# Editing an antibody against a thioredoxin-like protein

The antibody fragment in this story covers a mostly helical surface, bordered by loops and a strand, on a thioredoxin-like fold domain-containing protein from the PVC group of bacteria. Every structure and binding outcome here is computed, and none is measured.

Target: MRKIQVLGAGCSKCRTLAANAEQAVTDAGVEGEVVKVQEIADILAFDGVRALPALAVDGEVKACGRVLSPDEIRKLIG

Starting heavy and light variable domains: VH: EVKLVESGGGLVKLGGSLKLSCAASGFTLSRNNLSWVRQTPEKRLELVAAIFPKGDRIYYPDTVKGLFTISRDNAKNTLYLQMSRLKSEDTALYYCTRYRASDFEIGSFDYWGQGTSVTVSS VL: DIVLTQSTSSLSASLGDRVTITCRASQDIDGELSWYQQRPDGTVKLLIYYADVLQSGVPSRFSGSGSGTDYSLTITNLEQEDIATYFCQQSNPNSPVTFGGGTKLEIK

Modelled complex:
Amino acid sequence: MRKIQVLGAGCSKCRTLAANAEQAVTDAGVEGEVVKVQEIADILAFDGVRALPALAVDGEVKACGRVLSPDEIRKLIG
Amino acid sequence: EVKLVESGGGLVKLGGSLKLSCAASGFTLSRNNLSWVRQTPEKRLELVAAIFPKGDRIYYPDTVKGLFTISRDNAKNTLYLQMSRLKSEDTALYYCTRYRASDFEIGSFDYWGQGTSVTVSS
Amino acid sequence: DIVLTQSTSSLSASLGDRVTITCRASQDIDGELSWYQQRPDGTVKLLIYYADVLQSGVPSRFSGSGSGTDYSLTITNLEQEDIATYFCQQSNPNSPVTFGGGTKLEIK
């Protein structure tokens, strides 16, 4: 099961990225879970977070500071 | 490619019932967020039902709650809208739609069918 | 519920023009606004989501902007295929989803 972490303090951009991530997991046809990481202390535990929102796959940060499309996220997960 | 095709519209009497169908292709219906959006003769768009496969949740606005029922048949890859006790204000073009969502919060509607017309007459 | 007002219901322009369609929300929606194109045959396509993010496959002559309560869709280099009605839609979690009243675009 893949974990896709959406890192951000609950902003509208974060919600949009999370919705795109949910669609990406569905489109990819894999078992996956989108997890929102919203507490600052938990966000800081990830290496390489340079801007919010950020997207991580299985704990590895893949993008910062923008809303990735479902297709972009699907390519990152698989 | 993603495709949604509605059917089952027509002329129906006040107080009557009608069941709309939406055949989906290009994606697995059971894993996707699906909804019905209608367009009134005044061209206003309004969401009338949404189904969230995650958590088995369904949304209806108060205007149709208890009157419309959204459902699906996964084997046929088909979404349904059962409408009951129809009123003149239910006259509309009914679109089957797919939408993006997080935490049961609906976002954007990324695919739409061509619509099926429902006319409620006295 | 959050009301979306598209103050212009109908708009005429010439091929090659730049046009701007506006949408005003009754309260701050924090960028959670999408734009849709409904062609005369009834087909509907998502153009823009999150105020300014272009949906895949949509020509780059479409763009969105705005924040807070005021949003706009801009079409440059207007083409015959752009004859349509354009709707805004908000998805702010403080309200059920609502749509604007539409702006019909005609080519002179």
């Amino acid at each position: 099961m893949r974990k896709i972490q959406v890192l951000g303090a609950g902003c509208s951009k974060c919600r949009t990225l999370a919705a795109n991530a949910e669609q990406a997991v569905t489109d990819a046809g894999v078992e996956g879970e989108v997890v929102k990481v919203q507490e600052i202390a938990d966000i800081l535990a990830f290496d390489g977070v340079r801007a919010l929102p950020a997207l991580a796959v299985d704990g590895e940060v893949k993008a910062c500071g923008r809303v990735l499309s479902p297709d972009e996220i699907r390519k990152l997960i698989g | 490619e993603v495709k949604l095709v509605e059917s089952g519209g027509g002329l129906v009497k006040l107080g009557g019932s009608l069941k709309l169908s939406c055949a989906a292709s290009g994606f697995t219906l059971s894993r996707n967020n699906l909804s019905w959006v209608r367009q009134t003769p005044e061209k206003r768009l309004e969401l009338v039902a949404a189904i969230f496969p995650k958590g088995d949740r369904i949304y209806y606005p108060d205007t149709v709650k208890g009157l419309f029922t959204i459902s699906r048949d996964n084997a046929k890859n088909t979404l349904y809208l059962q409408m009951s006790r129809l009123k003149s204000e239910d006259t509309a073009l009914y679109y089957c739609t797919r939408y993006r969502a997080s935490d049961f919060e609906i976002g954007s509607f990324d695919y739409w069918g061509q619509g099926t017309s429902v006319t409620v007459s006295s | 519920d959050i009301v979306l007002t598209q103050s212009t219901s109908s708009l005429s322009a010439s091929l090659g023009d730049r046009v701007t369609i506006t949408c005003r929300a009754s309260q701050d929606i924090d960028g959670e606004l999408s734009w849709y194109q409904q062609r005369p045959d009834g087909t509907v396509k998502l153009l823009i989501y999150y105020a300014d993010v272009l949906q895949s496959g949509v020509p780059s002559r479409f763009s969105g902007s705005g924040s807070g309560t005021d949003y706009s869709l801009t079409i440059t280099n207007l083409e015959q295929e752009d004859i349509a009605t354009y709707f805004c839609q908000q998805s702010n979690p403080n309200s059920p989803v609502t749509f604007g009243g539409g702006t019909k675009l005609e080519i002179k």

Numbering runs sequentially along each chain, and CDRs are the antibody's binding loops. Each candidate is compared with the working design, the best so far.

## Light glycine 31 to aspartate

Light Gly31, in CDR-L1, has no lasting target contact. Is predicted binding about equal with aspartate? No, it improves, and the edit stays. Asp31 finds no steady partner either, so contacts don't explain the gain.

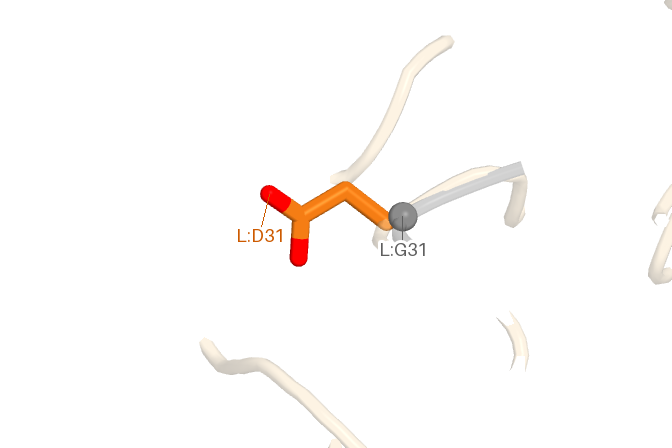
Light glycine 31 to aspartate, old in gray and new in orange, with no target residue (blue in other close-ups) near enough to draw. Here and below, any dashes link polar atoms that lie close in one sampled model; some don't hold up in repeat predictions, and the text doesn't count them.

## Light aspartate 30 to threonine

Light Asp30 rests against target Ser12, hydrogen bonding through both backbone and side chain. Does threonine weaken predicted binding? It does, so Asp30 stays. Only the backbone bond survives, and threonine's branched shape may suit this spot poorly.

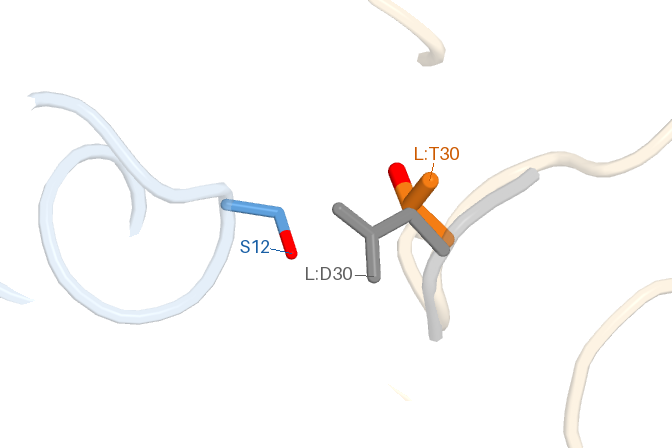
Light aspartate 30 to threonine, beside target Ser12.

## Heavy serine 102 to leucine, glutamate 105 to glutamine, aspartate 110 to asparagine; light glutamate 32 to tyrosine

In CDR-H3, Ser102 touches target Ala18 and Ala19 and hydrogen bonds to Lys36, while heavy Asp110 grazes target Gln23. Heavy Glu105 and light Glu32 form salt bridges with target Arg15. Could these edits loosen the modelled grip?

Yes, drastically, and they are dropped. No reliable placement emerges. Removing both acidic partners of Arg15 is a plausible cause, though no edit is isolated.

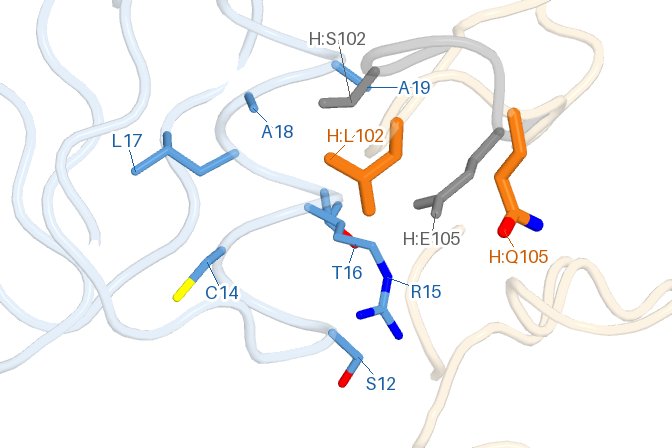
Heavy serine 102 to leucine and glutamate 105 to glutamine, overlaid on the earlier pose beside target Ser12, Arg15, Ala18 and Ala19.

## Heavy arginine 31 to isoleucine, arginine 100 to glutamine, alanine 101 to tyrosine; light aspartate 30 to glutamine

Heavy Arg100 hydrogen bonds to target Asn20 and lies against Gln23 and Pro70. Heavy Arg31 meets target Thr26, heavy Ala101 skims target Ala19 and Glu22, and light Asp30 holds target Ser12. Is replacing all four damaging?

Predicted binding suffers badly, and the working design stands. The pose becomes uncertain, perhaps because several contacts are disturbed together.

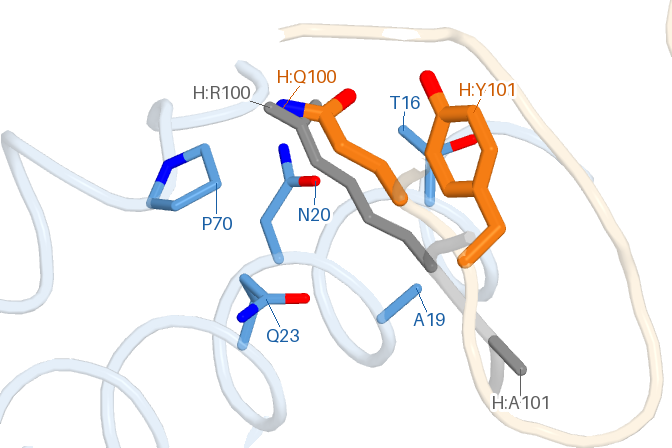
Heavy arginine 100 to glutamine and alanine 101 to tyrosine, near target Ala19, Asn20, Gln23 and Pro70.

## Heavy leucine 34 to methionine, arginine 100 to tyrosine, serine 102 to phenylalanine; light glutamate 32 to aspartate

Heavy Leu34 has no steady contact, while the other three engage target Asn20, Lys36 and Arg15, respectively. Should this candidate match the working design?

No, it is predicted to bind far worse and is discarded. Two new aromatic rings might crowd CDR-H3, but there is no trustworthy pose to check.

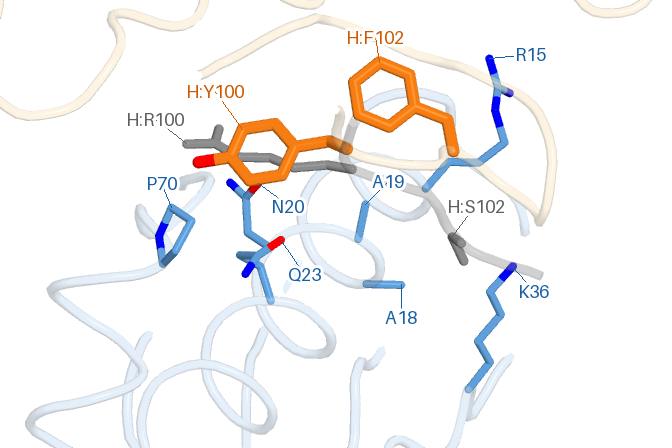
Heavy arginine 100 to tyrosine and serine 102 to phenylalanine, near target Ala19, Asn20, Gln23 and Lys36.

## Heavy tyrosine 99 to phenylalanine, serine 102 to phenylalanine; light aspartate 31 to glycine, glutamate 32 to aspartate

Heavy Tyr99 brushes target Gln23, and light Asp31 has no partner. Heavy Ser102 and light Glu32 hold target Lys36 and Arg15. Does this combination weaken binding?

Predicted binding looks unaffected, and the edits are not adopted. Heavy Phe102 spreads across target Ala18, Ala19, Glu22, Val34 and Lys36, and light Asp32 keeps the Arg15 bridge. However, heavy Asp103 and Glu105 lose their bridges to Lys36 and Arg15, and light Asp30 loses a bond to Ser12. Added packing may offset the polar losses.

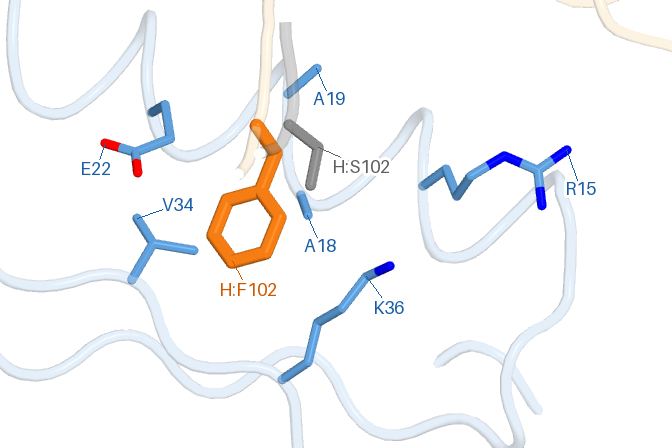
Heavy serine 102 to phenylalanine, among target Ala18, Ala19, Glu22, Val34 and Lys36.

## Light glutamate 32 to aspartate

Light Glu32, in CDR-L1, touches target Ser12 and pairs with Arg15. Could shortening it alone cost some grip? Yes, the modelled grip loosens, so glutamate stays.

Aspartate keeps the bridge and hydrogen bonds to Ser12, but light Asp30 and Tyr50 each lose a bond to that serine. The shorter acid seems to unsettle its neighbors.

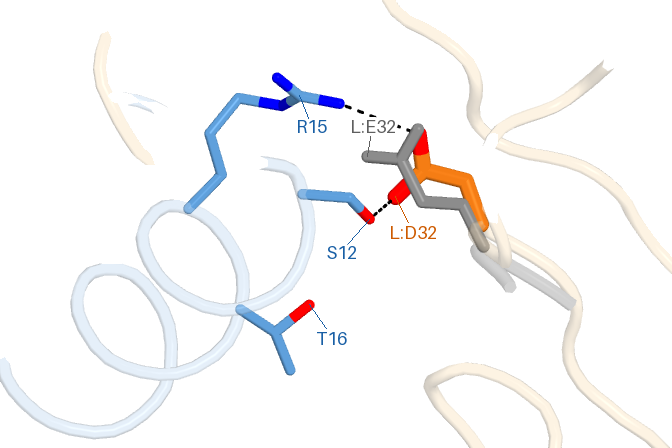
Light glutamate 32 to aspartate, with target Ser12, Arg15 and Thr16.

## Heavy serine 102 to alanine

Heavy Ser102 sits against target Ala18 and Ala19 and bonds to Lys36. Does removing its hydroxyl do harm? Predicted binding suffers, and serine remains. Alanine keeps the packing but loses the bond, probably without enough bulk to compensate as phenylalanine might.

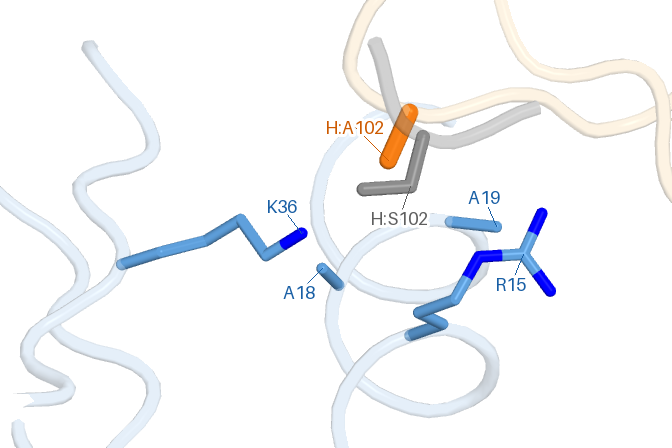
Heavy serine 102 to alanine, with target Ala18, Ala19 and Lys36.

## Light valine 53 to leucine

Light Val53, in CDR-L2, makes no consistent contact. Are valine and leucine interchangeable here? No, leucine is predicted to bind better and joins the working design. It reaches target Val67, and that hydrophobic contact likely explains the gain.

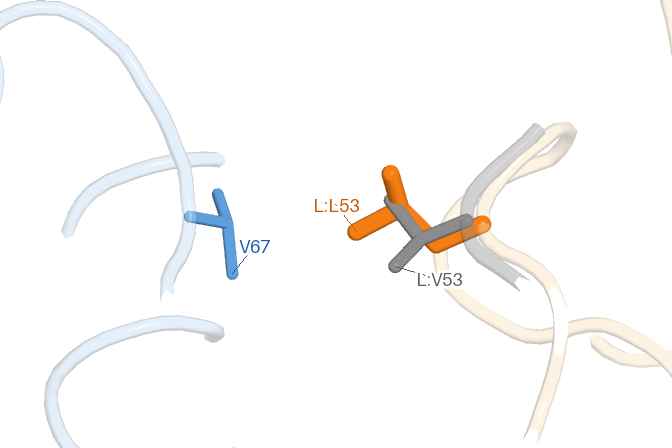
Light valine 53 to leucine, beside target Val67.

## Heavy proline 53 to serine, aspartate 56 to glycine, glycine 107 to isoleucine, serine 108 to threonine

The first two sit in CDR-H2 and the others in CDR-H3, all without steady target contacts. Do the edits weaken binding?

No, predicted binding strengthens, and all four carry forward. Heavy Ile107 settles against target Ala19, while heavy Ser102 loses touch with target Ala18. The new nonpolar contact may help, but the credit belongs to the group.

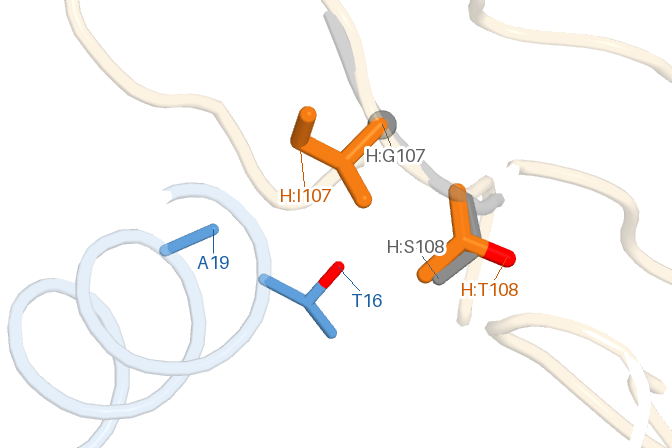
Heavy glycine 107 to isoleucine and serine 108 to threonine, near target Thr16 and Ala19.

## Heavy asparagine 32 to histidine

Heavy Asn32, in CDR-H1, hydrogen bonds to target Gln23. Could histidine cost the antibody some of its hold? Yes, the predicted hold weakens sharply, so asparagine stays. No dependable pose appears, and the ring may not fit where the smaller amide does.

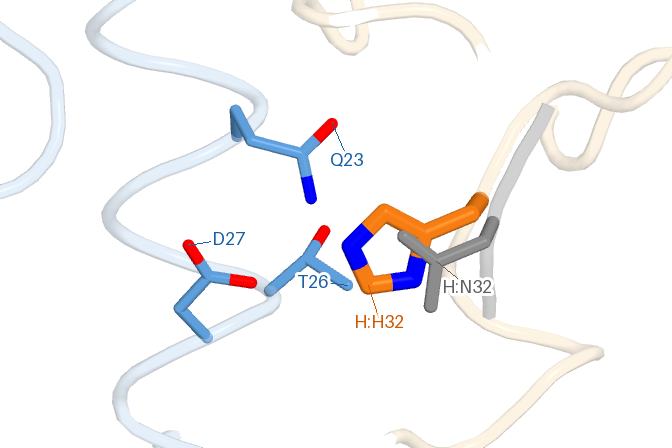
Heavy asparagine 32 to histidine, overlaid on the earlier pose beside target Gln23, Thr26 and Asp27.

## Light aspartate 30 to asparagine

Light Asp30 still bonds twice to target Ser12. Does its neutral counterpart damage binding? No, predicted binding is stable, and the working design is unchanged.

Like threonine, asparagine keeps only the backbone bond, so contacts don't explain their different outcomes. An aspartate-like shape may matter more than charge.

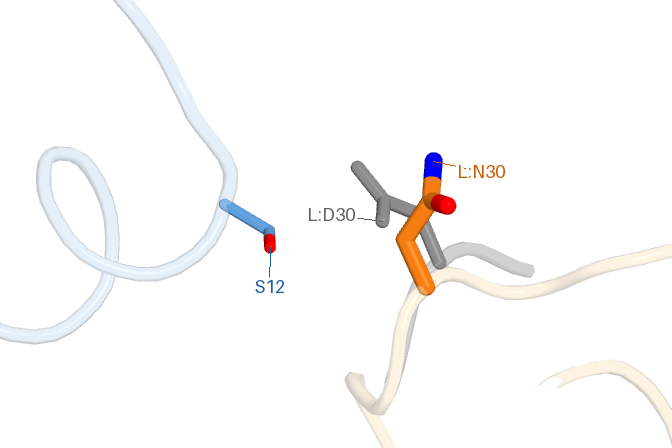
Light aspartate 30 to asparagine, beside target Ser12.

## Heavy arginine 57 to lysine; light aspartate 31 to lysine, glutamate 32 to aspartate, asparagine 92 to glycine

Of these, only light Glu32 steadily touches the target, at Ser12 and Arg15. Is predicted binding about equal after the edits?

It is, and they are left behind. Light Asp32 again bonds to Ser12 as light Asp30 and Tyr50 lose bonds to it. Target Arg15 gains packing from heavy Ile107 and a backbone hydrogen bond from light Ser91, which may compensate.

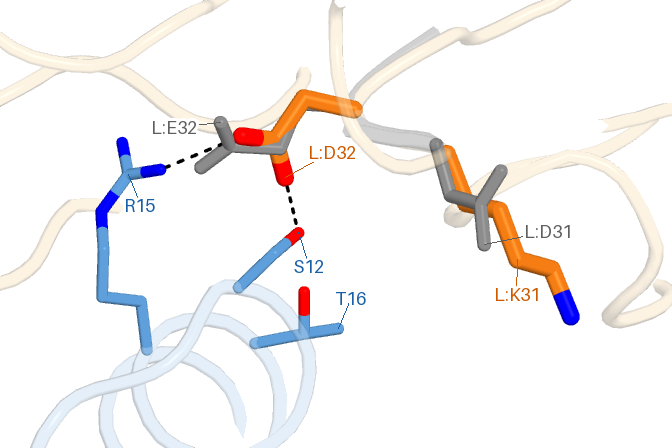
Light glutamate 32 to aspartate and aspartate 31 to lysine, with target Ser12, Arg15 and Thr16.

## Heavy serine 102 to glycine, isoleucine 107 to valine; light glutamate 32 to lysine, tyrosine 49 to lysine

Both heavy residues touch target Ala19, and light Glu32 pairs with target Arg15. Light Tyr49, in the framework, leans on target Thr16 and bonds to Asn20. Does this set weaken predicted binding?

Yes, severely, and it is dropped. No convincing pose forms. Repulsion between light Lys32 and Arg15 is one possible cause among several.

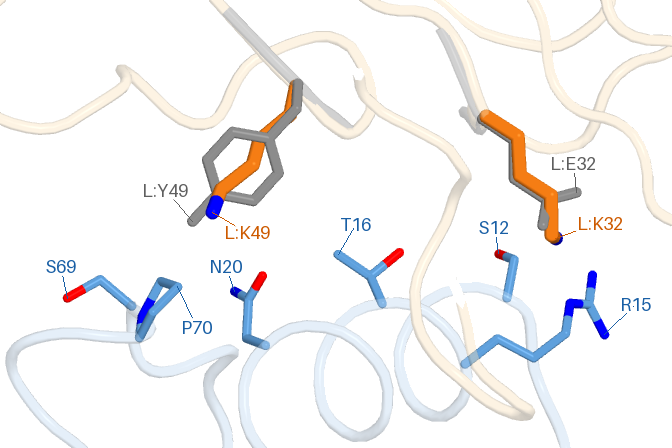
Light tyrosine 49 to lysine and glutamate 32 to lysine, overlaid on the earlier pose beside target Ser12, Arg15, Thr16 and Asn20.

## Heavy arginine 31 to asparagine

Heavy Arg31, in CDR-H1, now just grazes target Val25, Thr26, Gly29 and Val30. Could asparagine loosen the grip? The modelled grip stays as before, and arginine is retained. Asparagine makes a backbone hydrogen bond to Thr26, apparently an even trade.

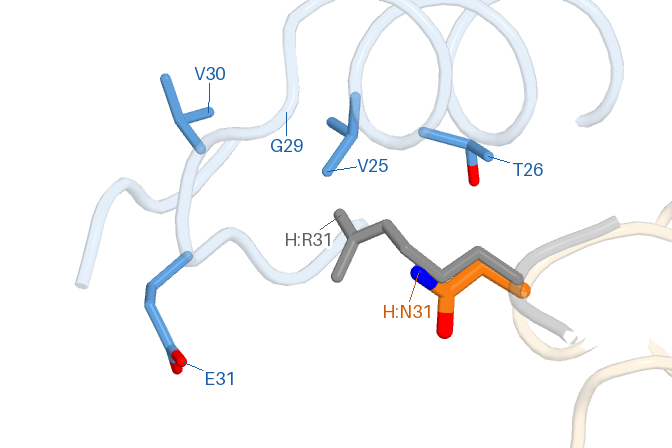
Heavy arginine 31 to asparagine, near target Val25, Thr26, Gly29 and Val30.

## What this target wants

The best design is predicted to bind far better than the start, with a confidently modelled interface. It carries light Asp31 and Leu53, plus heavy Ser53, Gly56, Ile107 and Thr108.

Final sequences: VH: EVKLVESGGGLVKLGGSLKLSCAASGFTLSRNNLSWVRQTPEKRLELVAAIFSKGGRIYYPDTVKGLFTISRDNAKNTLYLQMSRLKSEDTALYYCTRYRASDFEIITFDYWGQGTSVTVSS VL: DIVLTQSTSSLSASLGDRVTITCRASQDIDDELSWYQQRPDGTVKLLIYYADLLQSGVPSRFSGSGSGTDYSLTITNLEQEDIATYFCQQSNPNSPVTFGGGTKLEIK

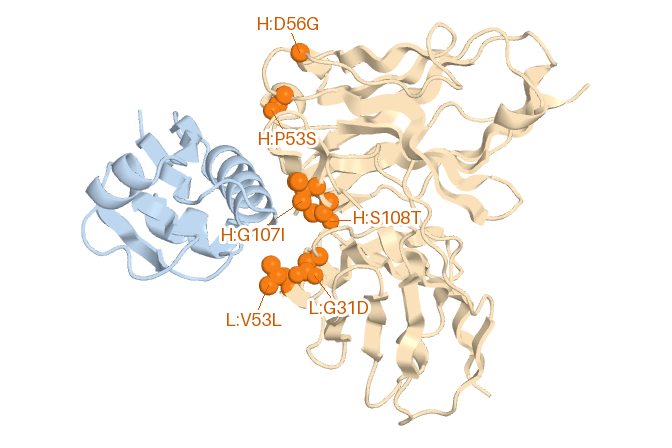
The final complex, target pale blue and binder pale orange, with side chains changed from the start as orange spheres.

The predictions favor polar partners along the target's helix. In the light chain, that means a long acid at 32 for target Arg15, and aspartate or asparagine at 30 beside target Ser12. In the heavy chain, it means a small amide at 32 for target Gln23 and a hydroxyl at 102 for target Lys36.

Other contacts persist without being tested alone. Heavy Lys54, Arg98 and Asp103 pair with target Glu22, Asp27 and Lys36, respectively. Heavy Arg100 and light Tyr49 bond to target Asn20, and light Tyr50 covers target Ser12, Lys13 and Thr16.

Around this core, the predictions favor editing positions that lack contacts: leucine at light 53 to reach target Val67, aspartate at light 31, and the group that places heavy Ile107 on target Ala19. They disfavor threonine at light 30, shortening light Glu32 alone, alanine at heavy 102 and especially histidine at heavy 32. Replacing several polar contact residues at once usually brings a large predicted loss.